Interviewer: The target is a putative quinol monooxygenase from Acholeplasma: MNKFSLFGKFTVQEGKRDSMVEILLEAASSMKNLLECEIYLVNTSKDEPNTVYVYEVWSNENAHQESLTLE

The starting binder is this nanobody: QVQLQESGGGLVQAGGSLRLSCATSTHTLSSYTMAWFRQAPGKEREFVAVLRINGLSIDYANSVKNRFTISRDNAKNTVYLQMNSLKPEDTAVYYCAATRRVPILNTPSDFVNWGQGTQVTVSS

Predicted starting complex, target first:
Amino acid sequence: MNKFSLFGKFTVQEGKRDSMVEILLEAASSMKNLLECEIYLVNTSKDEPNTVYVYEVWSNENAHQESLTLE
Amino acid sequence: QVQLQESGGGLVQAGGSLRLSCATSTHTLSSYTMAWFRQAPGKEREFVAVLRINGLSIDYANSVKNRFTISRDNAKNTVYLQMNSLKPEDTAVYYCAATRRVPILNTPSDFVNWGQGTQVTVSS
């Protein structure tokens, strides 16, 4: 079983975190129509006001790579 | 479908500065994540800098942090890379790249559109 997972950290410009979260949640909504996207989580913490974390799990790396071309 | 054309490369002495430009064909530059990558001879293309959608996030490779600055001019539909305190190890072909996504890994495969590259050579 060769799941492809990634954990990312975005340092956002001051005051821009809510805007980044909105964009990422819109991406997550688009990804829920893809069977190969098994997990897409967007997390924030009040202790890190300029940080957004994303955790993704895909059934394979090619599926993740193909998603990068979606509009 | 966005077209990218880099310019501003050249020969510069160590410690010097250059500004690269990436002219884009889009009138909505802010809706793209724009990045610079570079490739030295015999090496893989490596991440340099990224300016994410709507200017929400900027990141740099550790090797260029505090020396390079990515920026954009939406009126001119152009992205810039200001390179200061240049070192011989900065010698490479520099590529401008674009995607409509917000990539986590900032690898070449995360980007859809690429320019043809501009050569930067830093002499010791």

Where do they meet?

Designer: Numbering runs sequentially along each chain, not by an antibody scheme. The binder's CDR2 loop lies against target F10 to Q13 and the helix carrying K16, S19, M20 and I23. CDR3 covers target strand residues, including L6, F10, V54 and E56, and helical residues such as L24, S67 and L68. All structures and changes in binding here are computed, not measured.

Interviewer: What does the mutation T99W do?

Designer: T99, in CDR3, only grazes target L68. Tryptophan is predicted to leave binding about the same, although it packs against L68 and hydrogen-bonds to its backbone. Binder I104 loses contact with target G8, perhaps offsetting that.

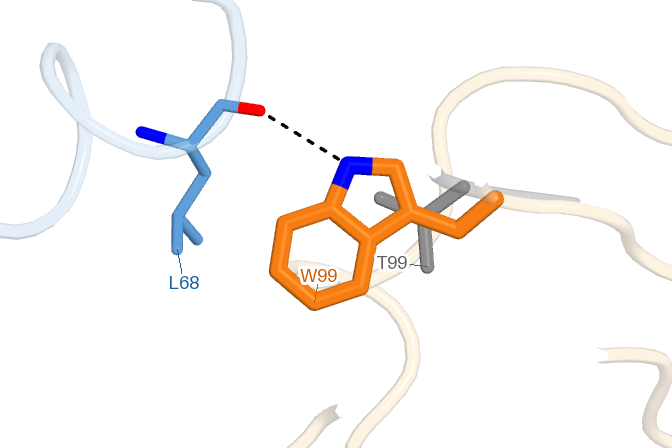
T99W beside target L68, with the old side chain gray, the new one orange and target residues blue. In every panel, a dashed line is a polar contact in that particular model; the discussion ignores those that don't recur across predictions.

Interviewer: And I104F?

Designer: Binder I104 rests on target G8, F10, V54 and E56. Predicted binding hardly moves. The ring reaches target L6 and F7 but leaves V54 and E56, apparently an even trade.

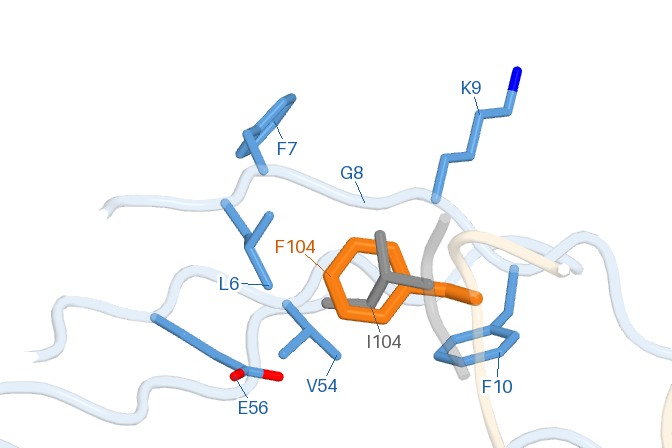
I104F with target L6 through F10, V54 and E56.

Interviewer: What about R101L?

Designer: Binder R101 hydrogen-bonds to the backbone of target S67 and leans on L68. Modelled binding is essentially unchanged. Leucine's placement is uncertain, so contacts cannot say why.

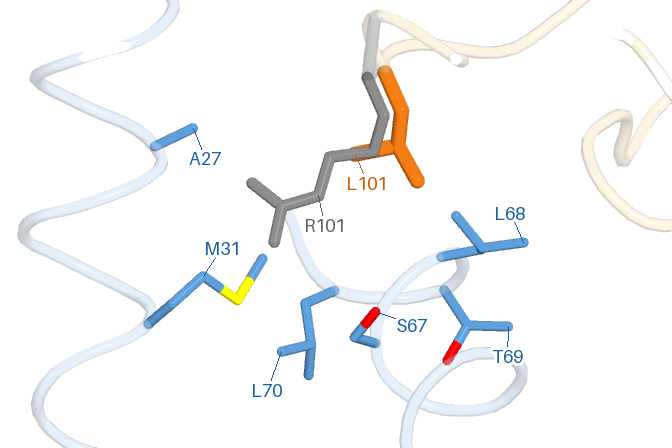
R101L with target residues including M31, S67 and L68.

Interviewer: How does L105F fare?

Designer: Binder L105 touches target L6. The swap makes little difference to predicted binding. Phenylalanine meets the same residue, so its bulk seems to add nothing.

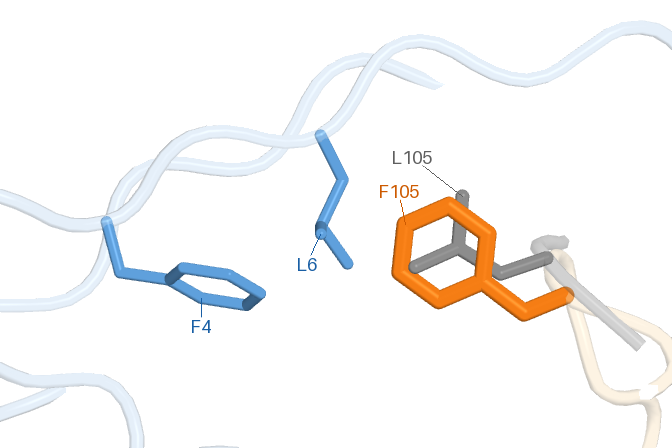
L105F with target F4 and L6.

Interviewer: What of G55Y and V102Y together?

Designer: Binder G55 brushes target Q13, while binder V102 sits against target F10, M20 and L24. The pair is predicted to weaken binding, so the starting design stays. Neither tyrosine is reliably placed. Crowding is plausible, but neither mutation can be singled out.

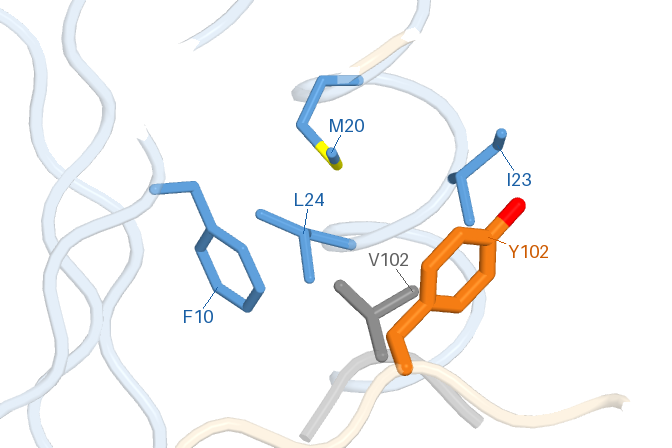
V102Y with target F10, M20, I23 and L24.

Interviewer: And T99V?

Designer: Binder T99, again, scarcely reaches target L68. Valine is predicted to strengthen binding and joins the best design so far. Its contact is just as marginal, leaving the gain unexplained. Exchanging a hydroxyl for a methyl may suit the base of the loop.

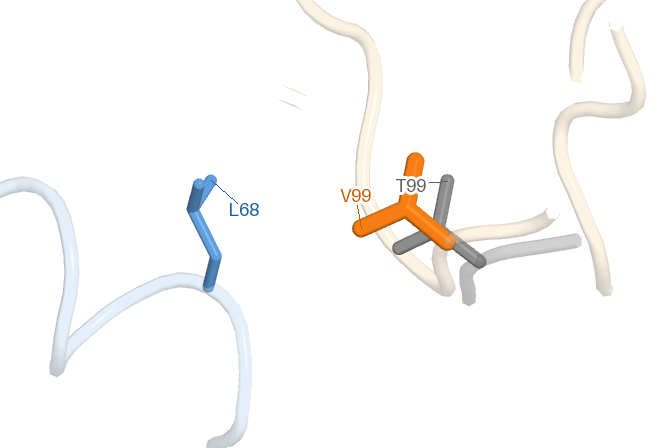
T99V beside target L68.

Interviewer: What happens with L56M plus P103E?

Designer: Binder L56 shares a backbone hydrogen bond with target Q13 and lies on K16, S19 and M20. Binder P103 skims target F10. Together the mutations are predicted to strengthen binding greatly, and both carry forward.

Methionine keeps leucine's contacts and adds target I23. Glutamate packs against target F10, L24 and V54 and hydrogen-bonds to Y40, despite the negative E56 nearby. Among other shifts, binder R101 gains another hydrogen bond to target S67. This trial alone cannot divide the credit.

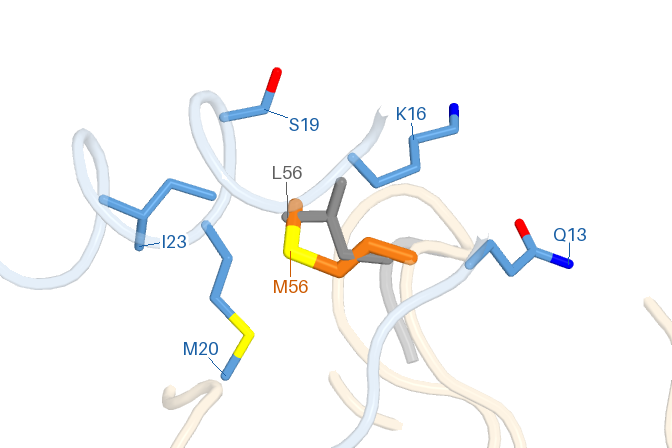
L56M with target Q13, K16, S19, M20 and I23.

Interviewer: What does E103M do?

Designer: Binder E103 bonds to target Y40 amid F10, L24 and V54. Methionine is predicted to weaken binding. It touches target L6, F7, F10 and V54 but makes no bond to Y40, suggesting that hydrophobic contact cannot replace a good acceptor for the tyrosine hydroxyl.

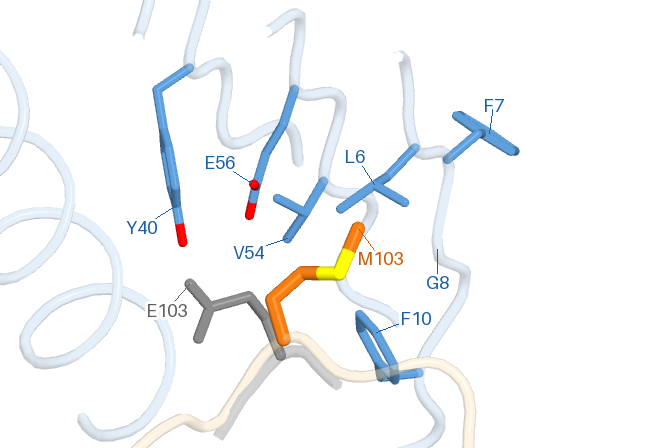
E103M with target residues including L6, F10, Y40 and V54.

Interviewer: How about R100A?

Designer: Binder R100 forms a salt bridge with target E71. Predicted binding holds steady, and arginine stays. Alanine hardly reaches target L70 and E71. The bridge may be worth little, as is common when water competes for the charges.

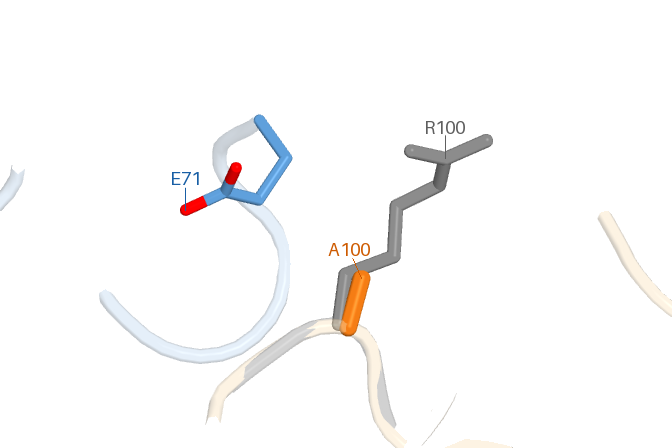
R100A beside target E71.

Interviewer: And E103V with I104F?

Designer: Binder E103 has its bond to target Y40, while binder I104 now only brushes target F10 and L68. This combination is predicted to weaken binding. Phenylalanine spreads over the target strands, but valine merely grazes target L68. Since I104F alone was neutral in the starting design, losing glutamate is the likelier cause.

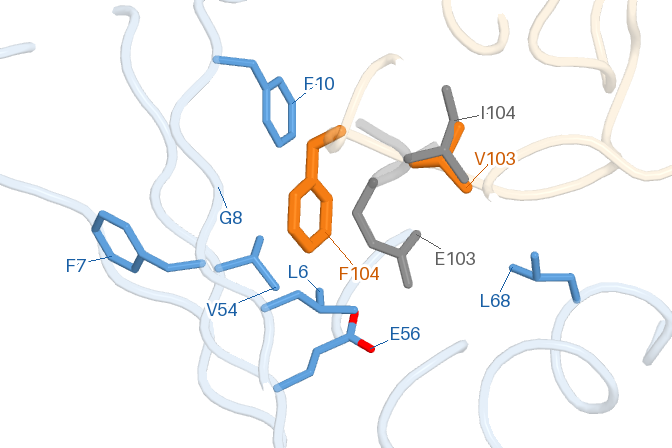
E103V and I104F with target residues including L6, F10, V54 and L68.

Interviewer: What about R101K?

Designer: In the best design so far, R101 makes a salt bridge with target E56, hydrogen-bonds to the backbone and side chain of S67, and rests on L68. Lysine is predicted to weaken binding sharply. Its position is unresolved, but charge alone seems insufficient. Leucine was tolerated before the other changes, so dependence on arginine may arise from this altered interface.

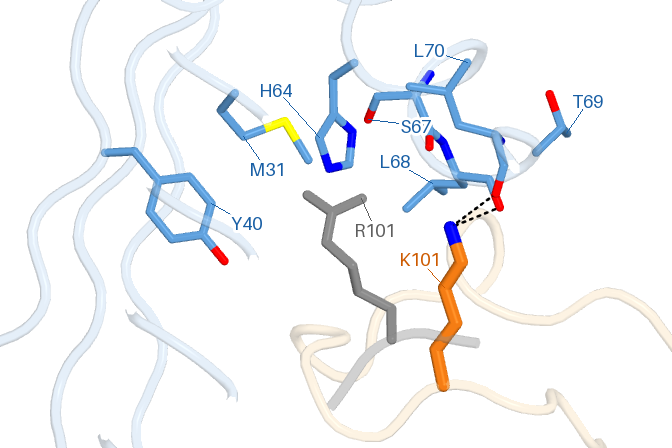
R101K with target residues including Y40, H64, S67 and L68.

Interviewer: How does M56W fare?

Designer: Binder M56 bonds to the backbone of target Q13 and lies along K16, S19, M20 and I23. Weaker binding is predicted with tryptophan. All those contacts persist, although binder L105 leaves target F10. The large ring may fit the helix surface less comfortably.

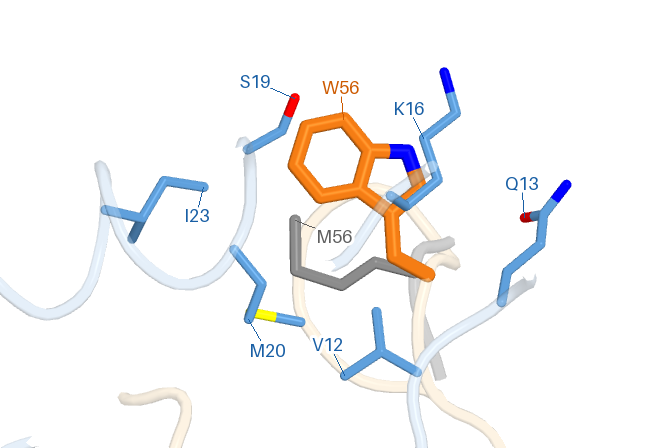
M56W with target V12, Q13, K16, S19, M20 and I23.

Interviewer: And S57G?

Designer: Binder S57 hydrogen-bonds to the backbone of target T11. Glycine is predicted to weaken binding. Only a faint contact remains, so the missing bond, and perhaps a floppier loop, could account for it.

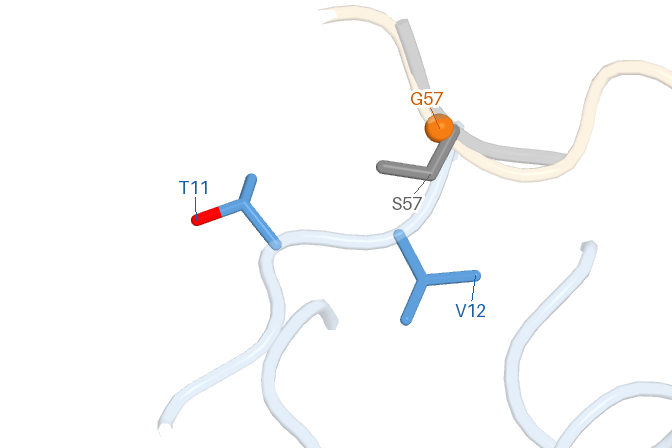
S57G with target T11 and V12.

Interviewer: What does R101T do?

Designer: Binder R101 still engages target E56, S67 and L68. Predicted binding weakens greatly with threonine. It has no dependable modelled position, but is probably too short to span those partners.

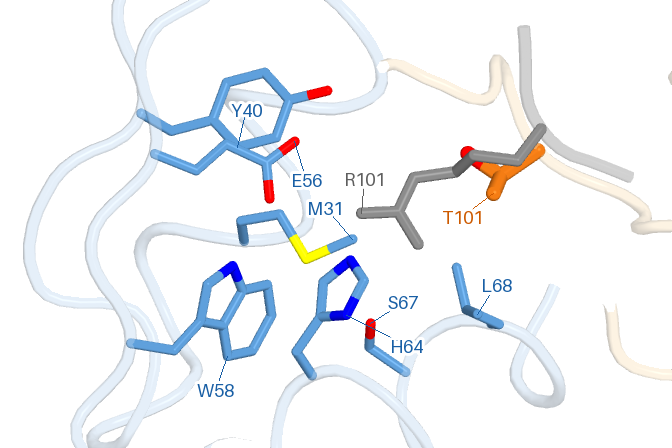
R101T with target residues including E56, S67 and L68.

Interviewer: What about M56L?

Designer: Binder M56 touches target Q13, K16, S19, M20 and I23. Returning to leucine is predicted to strengthen binding, and the change is kept. Leucine gives up target I23, which binder V102 picks up, and binder E103 now also packs against target Y40. Compact leucine may fit better than methionine or tryptophan. This also points to P103E as the source of the earlier paired gain.

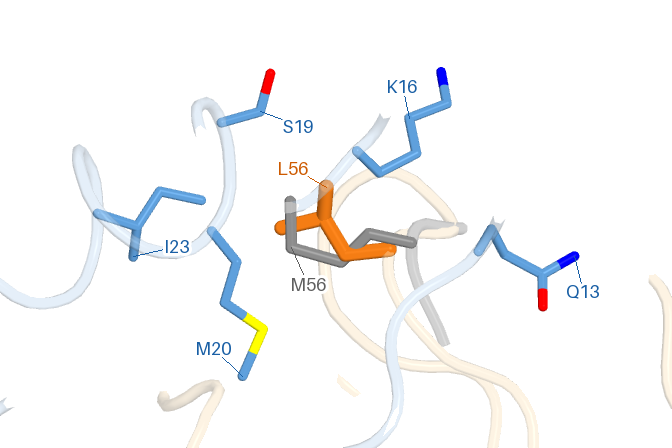
M56L with target Q13, K16, S19, M20 and I23.

Interviewer: And I53P with I58W?

Designer: In CDR2, I53 and I58 lightly touch target I23 and Q13, respectively. No real change in binding is predicted, so neither is kept. Proline makes no stable contact, tryptophan lies against target Q13, and binder N54 gains a backbone hydrogen bond to target K16. Losses elsewhere, including binder S57's bond to target T11, may cancel those gains.

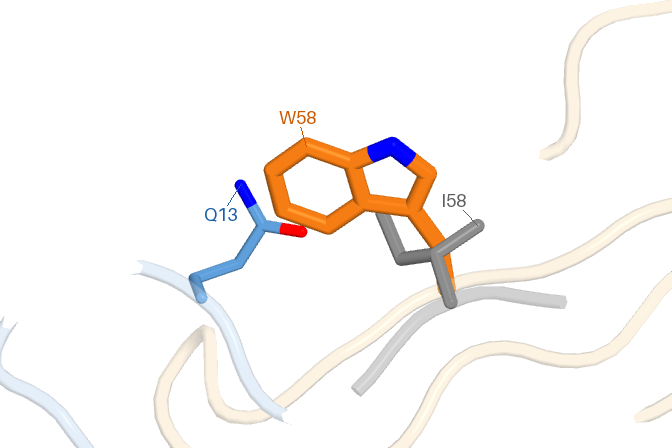
I58W beside target Q13.

Interviewer: What happens with E103R plus S109H?

Designer: Binder E103 nestles among target F10, L24, Y40 and V54, and binder S109 has a backbone hydrogen bond with target Q65. The pair is predicted to weaken binding severely. Neither replacement can be placed with confidence. A long, positive arginine could disrupt the glutamate's site, but histidine may contribute too.

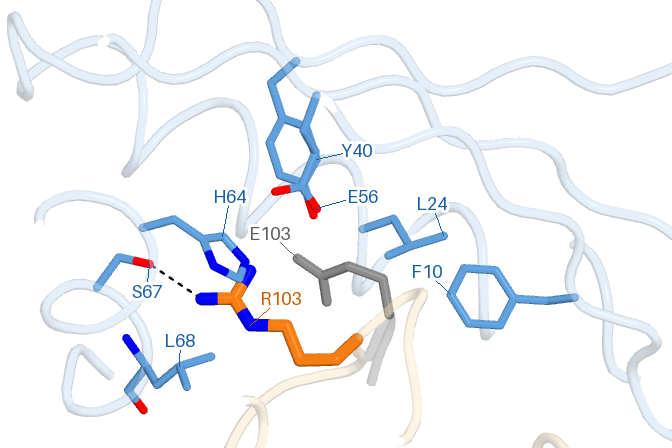
E103R with target residues including F10, L24, Y40 and E56.

Interviewer: How about R101Y?

Designer: Here binder R101 bonds to the backbone and side chain of target S67 and leans on L68. A large loss of binding is predicted. Tyrosine keeps the backbone bond and the packing but loses the side-chain bond, and binder E103 slips off target V54. Arginine's charge and branched donor group may help accommodate that glutamate near target E56, which would fit leucine being tolerated when binder position 103 was proline.

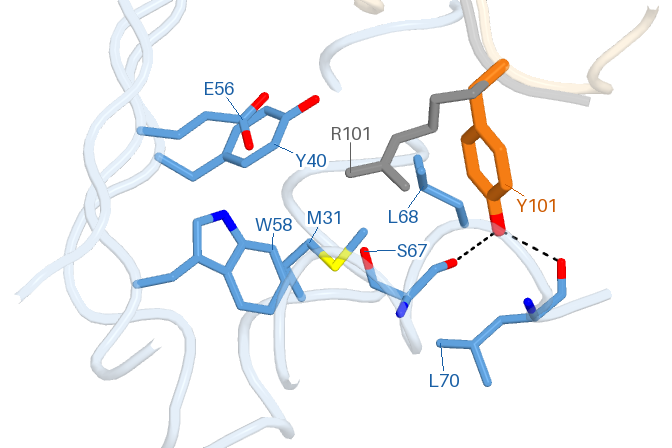
R101Y with target residues including Y40, E56, S67 and L68.

Interviewer: Which design comes out best overall?

Designer: The one carrying T99V and P103E. It is predicted to bind far more strongly than the start, with a confidently modelled interface: QVQLQESGGGLVQAGGSLRLSCATSTHTLSSYTMAWFRQAPGKEREFVAVLRINGLSIDYANSVKNRFTISRDNAKNTVYLQMNSLKPEDTAVYYCAAVRRVEILNTPSDFVNWGQGTQVTVSS

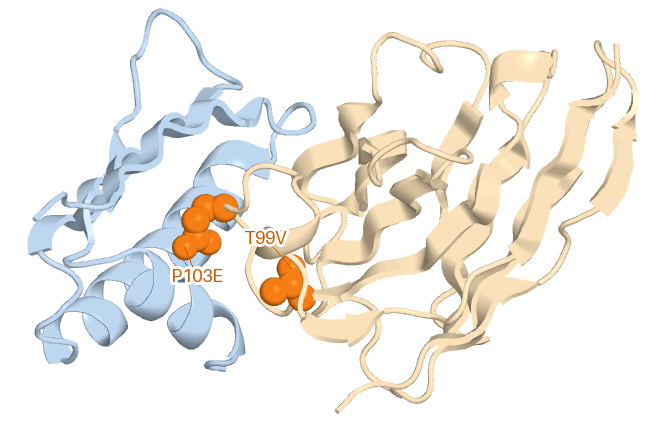
The final complex, with the target pale blue, the binder pale orange and its changed side chains, V99 and E103, as orange spheres.

Interviewer: What does this target want from a binder?

Designer: In CDR3, the predictions favor glutamate at 103, hydrogen-bonding to target Y40 amid hydrophobic neighbors, and alongside it arginine at 101, gripping target S67 and L68. They prefer valine at binder 99, though it makes little contact. In CDR2, they favor leucine at 56 against the target helix and serine at 57 bonding to the backbone of target T11.

They disfavor methionine and probably valine at binder 103, lysine, threonine or tyrosine at 101, methionine or tryptophan at 56, and glycine at 57. The pairs G55Y with V102Y and E103R with S109H also fare poorly. Aromatic bulk at binder 99, 104 or 105 brings no predicted gain, so well-placed hydrogen bonds and a close fit appear to matter more than size.